Scientist: The target is dynein light chain roadblock from Euthyneura: MSQQQVEEIMKRINSHKGVKALIIINKDGLLLKTNMEMNATTEQLIKNIHELSLAARRLIRDVDPHDDLMFLRTLSDKDEILISPDVNFTVIVIQEHSGDVSKVASDASWTS

The starting binder is a nanobody, numbered sequentially along its chain: QVQLVESGGGLVQAGGSLRLSCAASESSSSLKTMGWFRQAPGPEREFVATIVLSDGTTYYRNSVKGRFTISRDNAKNTVYLQMNNMKPEDTAVYYCAADDWYVIYSPELFKYWGQGTQVTVSS

Predicted structure:
Amino acid sequence: MSQQQVEEIMKRINSHKGVKALIIINKDGLLLKTNMEMNATTEQLIKNIHELSLAARRLIRDVDPHDDLMFLRTLSDKDEILISPDVNFTVIVIQEHSGDVSKVASDASWTS
Amino acid sequence: QVQLVESGGGLVQAGGSLRLSCAASESSSSLKTMGWFRQAPGPEREFVATIVLSDGTTYYRNSVKGRFTISRDNAKNTVYLQMNNMKPEDTAVYYCAADDWYVIYSPELFKYWGQGTQVTVSS
């Protein structure tokens, strides 16, 4: 059953323009599946993303122990990293972002 | 479109050895990982060993480390599982699996599967 679920998720993700990479890890941060080249840089990236997701999850649960992290999005000048945790595994997508993302963040600045 | 054919299964006495082979059909230049899983009576396929085809990196279930060795012959599109010091607990149907991506442990994430070969270890 989860093989079909994984394939459906991959199909939806791969239909989006600009997707560079897909990574699936388990709840302990163990790599399960990826299309990235496996080298020391990729291994360190996966480790860092896992640590980030744990910290974000802890933040949400510290505010309310009955809540849970649904989704985490980080943006850099080049890319965005989308992190979608689940009970047994976490799906991570690296993609190009639209130029407008930086403008939207700037427009929502402290002036409100 | 990738077909996997296992061979080498059979009956062996406890403490004995068997070697399994899995040949991938046609050009399998897109395959990145191949491995072995097993299923004893019960619903789930159990990870045994996986090899990354580009560099030969191997992964093993802890209970088979030191007894089983996965290896490859990329010229023949074939992987092998050498099983030494076999135990009755190793009795299972052994399946070859492969994928176009890096997949190591989870049977549900592998795209291609063989039909399986029975391995029986008598006490």

Colleague: The structures, and whether a mutation strengthens, weakens or preserves binding, are all computed rather than measured.

Scientist: Tell me plainly whether Y102E, in the binder's CDR3, helps or harms binding.

Colleague: It's predicted to harm it badly. Tyr102 makes a backbone-to-backbone hydrogen bond with the target's Thr34 and lies against Met36, Glu37 and Met38. The mutant has no reliable docked position. Glutamate probably fails to replace the ring's broad surface, and may be repelled by Glu37.

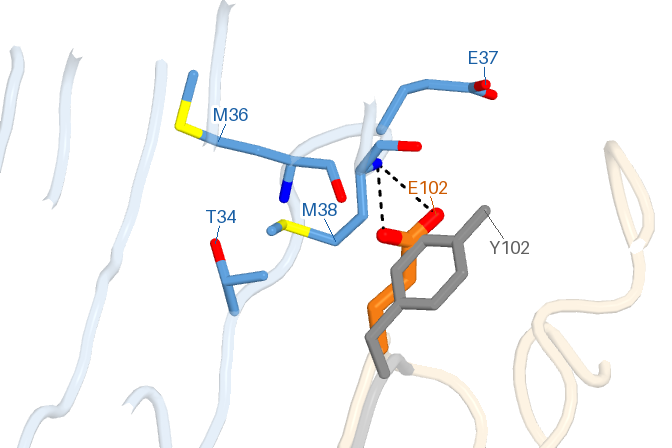
Y102E near Thr34, Met36, Glu37 and Met38, with the old side chain gray, the new one orange and target residues blue. Dashes in these pictures mark polar contacts in a single prediction; the description keeps to bonds found in a majority of the models.

Scientist: Is binding impaired by D99E with Y102H?

Colleague: Yes, severely, the prediction says, and again the placement is uncertain. Asp99 in CDR3 forms a salt bridge with the target's Lys33. Glutamate keeps the charge but lengthens the reach, while histidine offers a smaller, more polar ring at 102. Either could be responsible, and the starting design remains the incumbent.

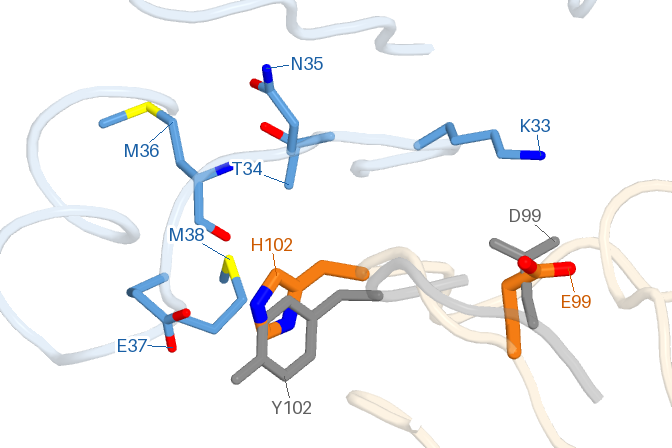
D99E and Y102H beside the target's stretch from Lys33 to Met38.

Scientist: Would the V52I and K111D mutant outcompete the incumbent?

Colleague: Plausibly it would: it's predicted to bind better, and both mutations carry forward. Position 52 in CDR2 has no consistent contact before or after. In CDR3, Lys111 grazes the target's Gln3, whereas Asp111 grazes Lys33, where a negative charge may be more welcome. The binder's Ile104 also gains a backbone hydrogen bond with the target's Leu32, and its Leu109 reaches Met1. I can't apportion the credit.

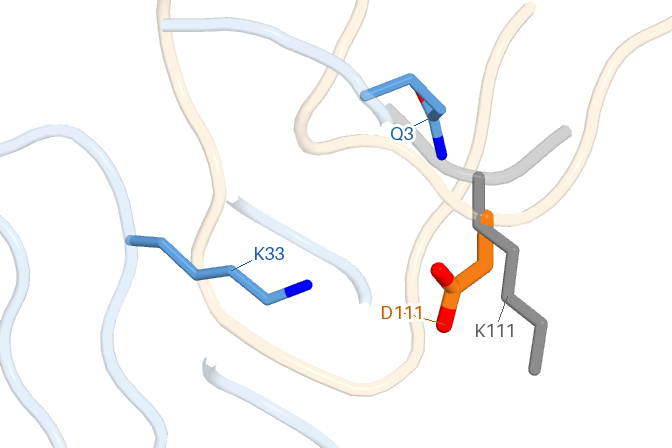
K111D with the target's Gln3 and Lys33.

Scientist: State how Y105F alters the interaction.

Colleague: The predicted interaction is diminished, so Tyr105 stays. Both rings rest against the target's Leu30, but Ile104 loses its backbone bond to Leu32. Perhaps the hydroxyl helps hold CDR3 in shape, though the contacts don't show how.

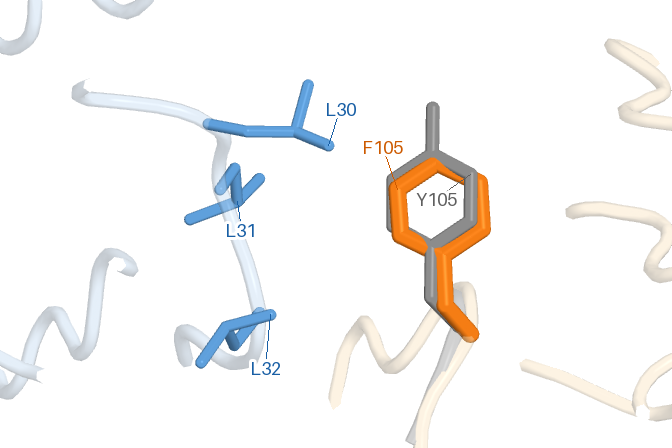
Y105F beside the target's Leu30, Leu31 and Leu32.

Scientist: Label W101S with Y105V as gain, loss or neutral.

Colleague: A large predicted loss, with no dependable binding arrangement. Trp101 in CDR3 covers the target's Met10, Leu22, Lys33, Thr34 and Asn35, and Tyr105 covers Leu30. Shrinking both probably strips away too much buried surface, though their separate costs are unknown.

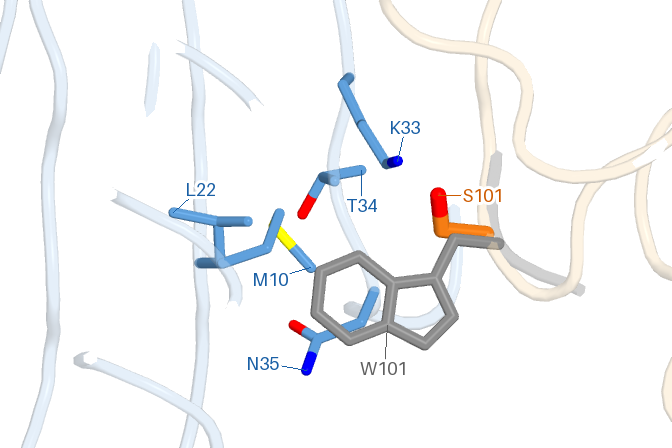
W101S with the target's Met10, Leu22, Lys33, Thr34 and Asn35.

Scientist: Do D55N and S106F together help or harm?

Colleague: They're predicted to help, making this the new incumbent. Ser106 in CDR3 only brushes the target's Leu32, while Phe106 settles against Leu30 and Leu32, a natural hydrophobic match. In CDR2, Asp55 has no lasting contact, but Asn55 hydrogen-bonds to the target's Glu37 and the Met38 backbone. Removing a negative charge may let that loop approach: Ile52 now meets Met38, Ser54 bonds to Glu37, and Tyr59 to Glu43. The gain comes despite losing the Trp101–Leu22, Ile104–Leu32 and Leu109–Met1 contacts.

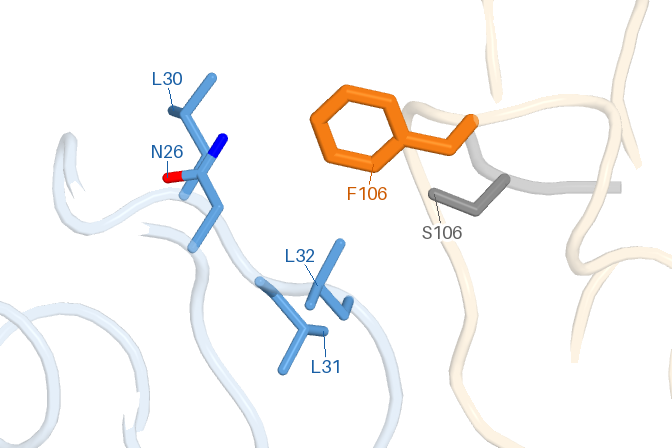
S106F near the target's Asn26, Leu30, Leu31 and Leu32.

Scientist: Is binding impaired by W101F?

Colleague: Not at all; it's predicted to be enhanced, and Phe101 joins the incumbent. It touches the same target residues as the tryptophan: Met10, Lys33, Thr34 and Asn35. The smaller ring may fit more comfortably, but the contacts alone don't explain the improvement.

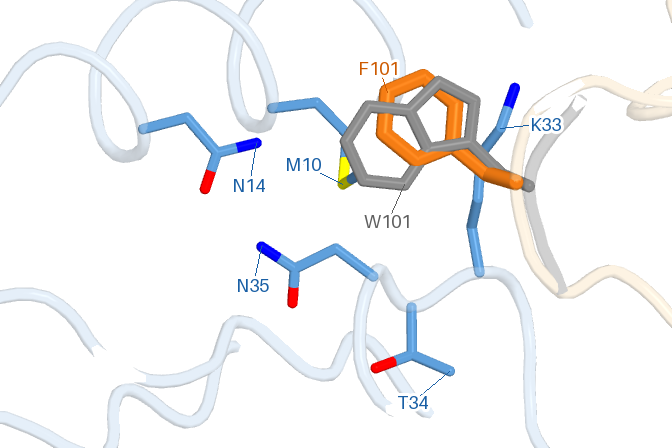
W101F among the target's Met10, Asn14, Lys33, Thr34 and Asn35.

Scientist: Would a mutant with Y102F and F106M outcompete the incumbent?

Colleague: No, it's expected to lose by a wide margin. Phe102 keeps the tyrosine's contacts with the target from Thr34 to Met38, including the backbone bond. Met106 keeps Leu30 but loses Leu32, while the binder's Leu109 gains a backbone bond to Lys33. Poorer coverage of the leucines could be the cause, but so could the missing hydroxyl at 102.

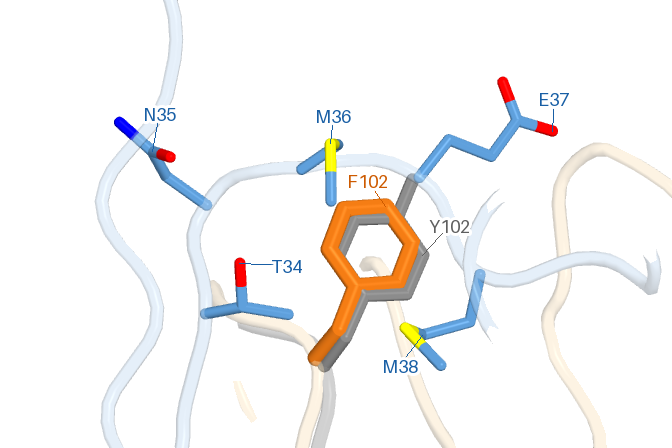
Y102F along the target's Thr34, Asn35, Met36, Glu37 and Met38.

Scientist: How do T57K and Y59H, both in CDR2, alter the interaction?

Colleague: They diminish it in the prediction. Thr57 skims the target's Met38, Asn39 and Glu43, whereas Lys57 leans on Asn39 and forms a salt bridge with Glu43. His59 keeps the tyrosine's hydrogen bond to Glu43 but not its packing. That lost surface may outweigh an exposed salt bridge, even with new bonds from Tyr102 to the target's Glu37 and from Leu109 to Lys33.

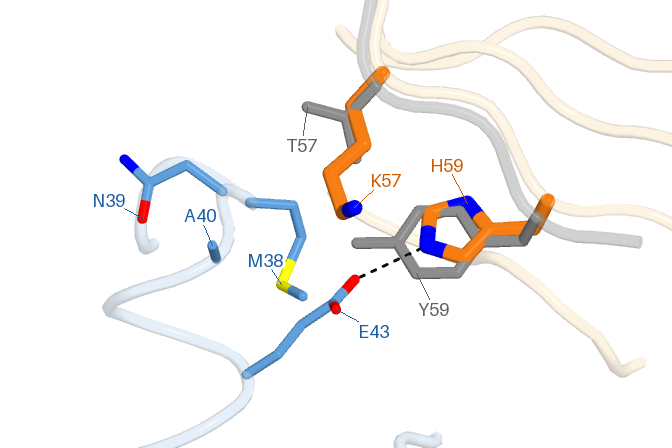
T57K and Y59H near the target's Met38, Asn39, Ala40 and Glu43.

Scientist: Is I52L with L109I a gain, a loss or neutral?

Colleague: Neutral, as modelled, so neither is kept. Leu52 touches the target's Met38 just as isoleucine does. In CDR3, Ile109 retains Val6 and Leu32 and trades Gln3 for Lys33. The binder's Phe106 gains Leu31 and Asp111 forms a salt bridge with Lys33, but Ile104 leaves Met38. These similar side chains seem to rearrange contacts without net benefit.

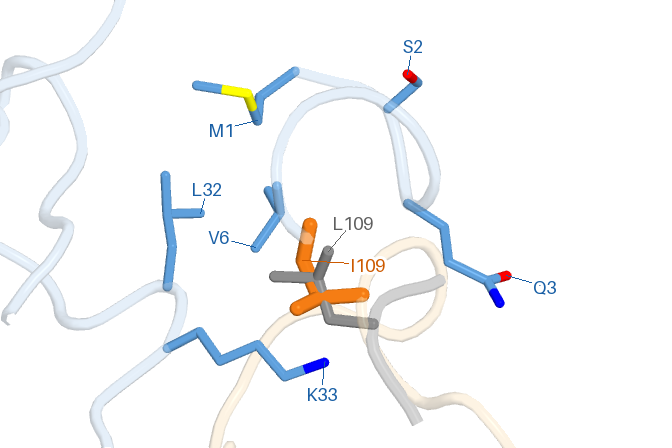
L109I near the target's Gln3, Val6, Leu32 and Lys33.

Scientist: Tell me whether T57R alone helps or harms.

Colleague: Neither, really, by the prediction, so Thr57 stays. Arginine replaces threonine's glancing contacts with packing against the target's Asn39, Ala40 and Glu43, plus a salt bridge to Glu43. The cost of desolvating and ordering a long charged side chain may cancel the benefit. This also casts suspicion on Y59H in the earlier pair, although lysine isn't arginine.

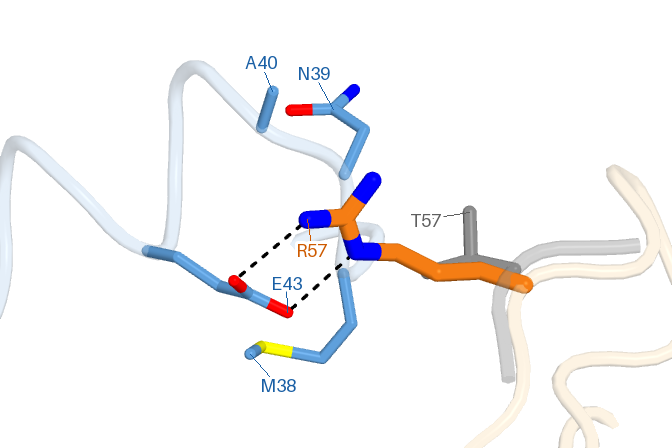
T57R with the target's Met38, Asn39, Ala40 and Glu43.

Scientist: Is binding impaired by S54D with L109I?

Colleague: No, it's predicted to be preserved, and the incumbent stands. Ser54 in CDR2 gives up its hydrogen bond to the target's Glu37, and Asp54 puts a like charge nearby, which looks unfavorable. Ile109 again trades Gln3 for Lys33, with the same Phe106–Leu31 contact and Asp111–Lys33 salt bridge. Either those compensate or position 54 is forgiving.

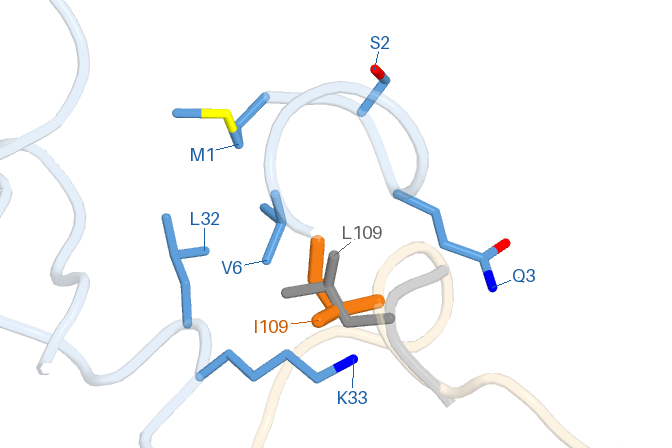
L109I beside the target's Met1 to Gln3, Val6, Leu32 and Lys33.

Scientist: Would the E108Y and L109S mutant outcompete the incumbent?

Colleague: Plausibly not; their predicted binding is evenly matched, so nothing changes. Glu108 in CDR3 hardly reaches the target's Met1 and Gln3, while Tyr108 lies against Leu32. Ser109 surrenders leucine's packing with Gln3, Val6 and Leu32, but hydrogen-bonds to the Leu32 backbone and, through its own backbone, to Lys33. The Phe106–Leu31 and Asp111–Lys33 contacts recur, and the binder's Phe110 bonds to Gln3. Together these may replace what the leucine supplies.

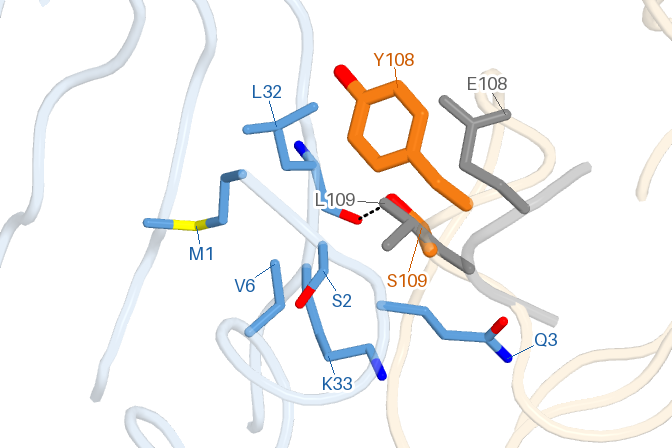
E108Y and L109S near the target's Met1, Gln3, Val6, Leu32 and Lys33.

Scientist: State what F106L with E108W does to the interaction.

Colleague: It's predicted to weaken it. Trp108 improves on glutamate's faint contact, covering the target's Met1, Ser2 and Gln3 with a backbone bond to Gln3, and Leu109 bonds to Lys33. But Leu106 scarcely meets Leu30 and Leu32. I suspect that contacts with a probably mobile chain end can't repay the loss of the ring on those leucines.

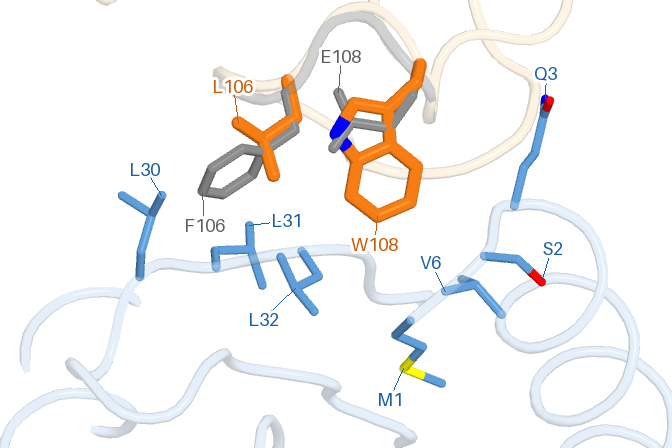
F106L and E108W with the target's Met1 to Gln3 and Leu30 to Leu32.

Scientist: Label Y105R with F106I: gain, loss or neutral?

Colleague: A heavy loss, computationally. Where both rings sit firmly, Arg105 only brushes the target's Leu30, and Ile106 only brushes Gln3, Leu30 and Leu32. The binder's Asp111 also loses a hydrogen bond to Gln3, though Leu109 gains its backbone bond to Lys33. The leucine patch seems to prefer flat aromatic partners.

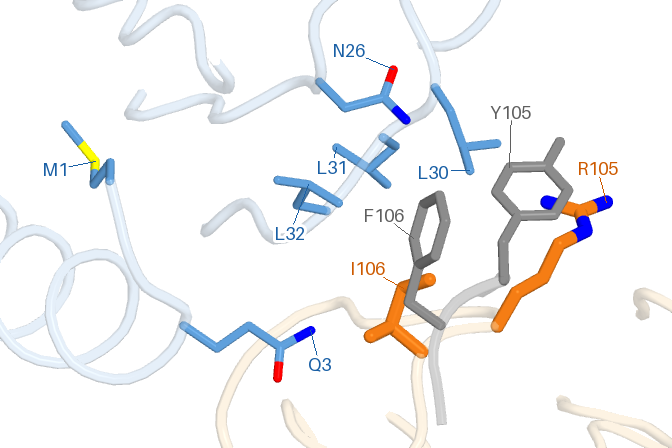
Y105R and F106I near the target's Gln3, Asn26, Leu30, Leu31 and Leu32.

Scientist: Do T57N and L109W help or harm?

Colleague: They help, according to the prediction, and both are kept. Asn57 turns threonine's light touch into a hydrogen bond with the target's Met38 backbone. Trp109 retains Gln3 and Leu32, leaves Val6, and extends to Glu7, Ile24, Lys33 and Phe89, with a backbone bond to Lys33. The binder's Phe101 reaches Lys11, its Glu108 backbone bonds to Gln3, and Asp111 swaps Gln3 for the Lys33 salt bridge. The indole plausibly fills space that leucine cannot, but neither mutation is tested alone.

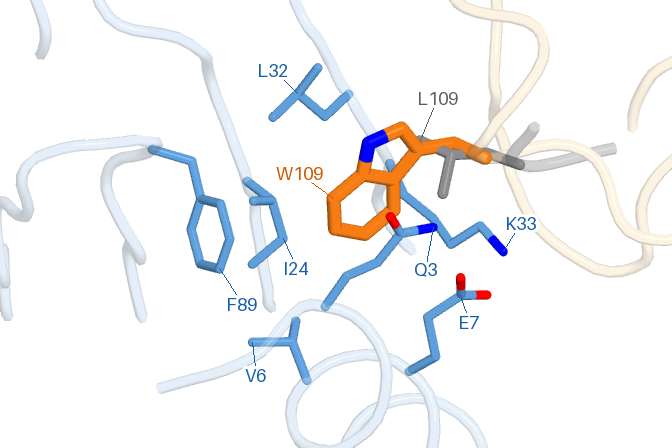
L109W among the target's Gln3, Val6, Glu7, Ile24, Leu32, Lys33 and Phe89.

Scientist: Which design is best overall?

Colleague: That one, carrying V52I, D55N, T57N, W101F, S106F, L109W and K111D. It's predicted to bind far better than the start, with a confidently modelled interface: QVQLVESGGGLVQAGGSLRLSCAASESSSSLKTMGWFRQAPGPEREFVATIILSNGNTYYRNSVKGRFTISRDNAKNTVYLQMNNMKPEDTAVYYCAADDFYVIYFPEWFDYWGQGTQVTVSS

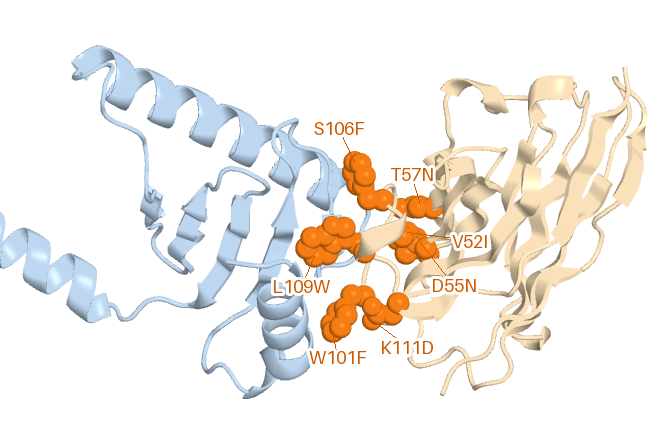
The final complex, with the target pale blue, the binder pale orange and side chains that differ from the start as orange spheres.

Scientist: So what does this target want from a binder?

Colleague: The predictions favor an aromatic-rich CDR3 spread along the target's Leu30 to Met38. Phenylalanine beats tryptophan at binder position 101, against Met10 and Lys33. Tyr102 lies along the Thr34 to Met38 stretch, Tyr105 and Phe106 cover the leucine patch, and Trp109 reaches toward Ile24 and Phe89. Asp99 and Asp111 pair with Lys33, although Asp111 also sits near the like-charged Glu7.

In CDR2 they favor neutral hydrogen-bonding side chains: Asn55 toward the target's Glu37, both Asn55 and Asn57 toward the Met38 backbone, and Tyr59 against Glu43, with hydrophobic Ile52 beside Met38. Many of these choices arrive in pairs, so their individual worth is inferred.

They argue against glutamate at 102, removing the hydroxyl at 105, and replacing the rings at 101, 105 or 106 with nonaromatic side chains. Extra contacts aren't sufficient either: neither a salt bridge to Glu43 nor added bulk at 108 brings a predicted gain in the mutants that carry it.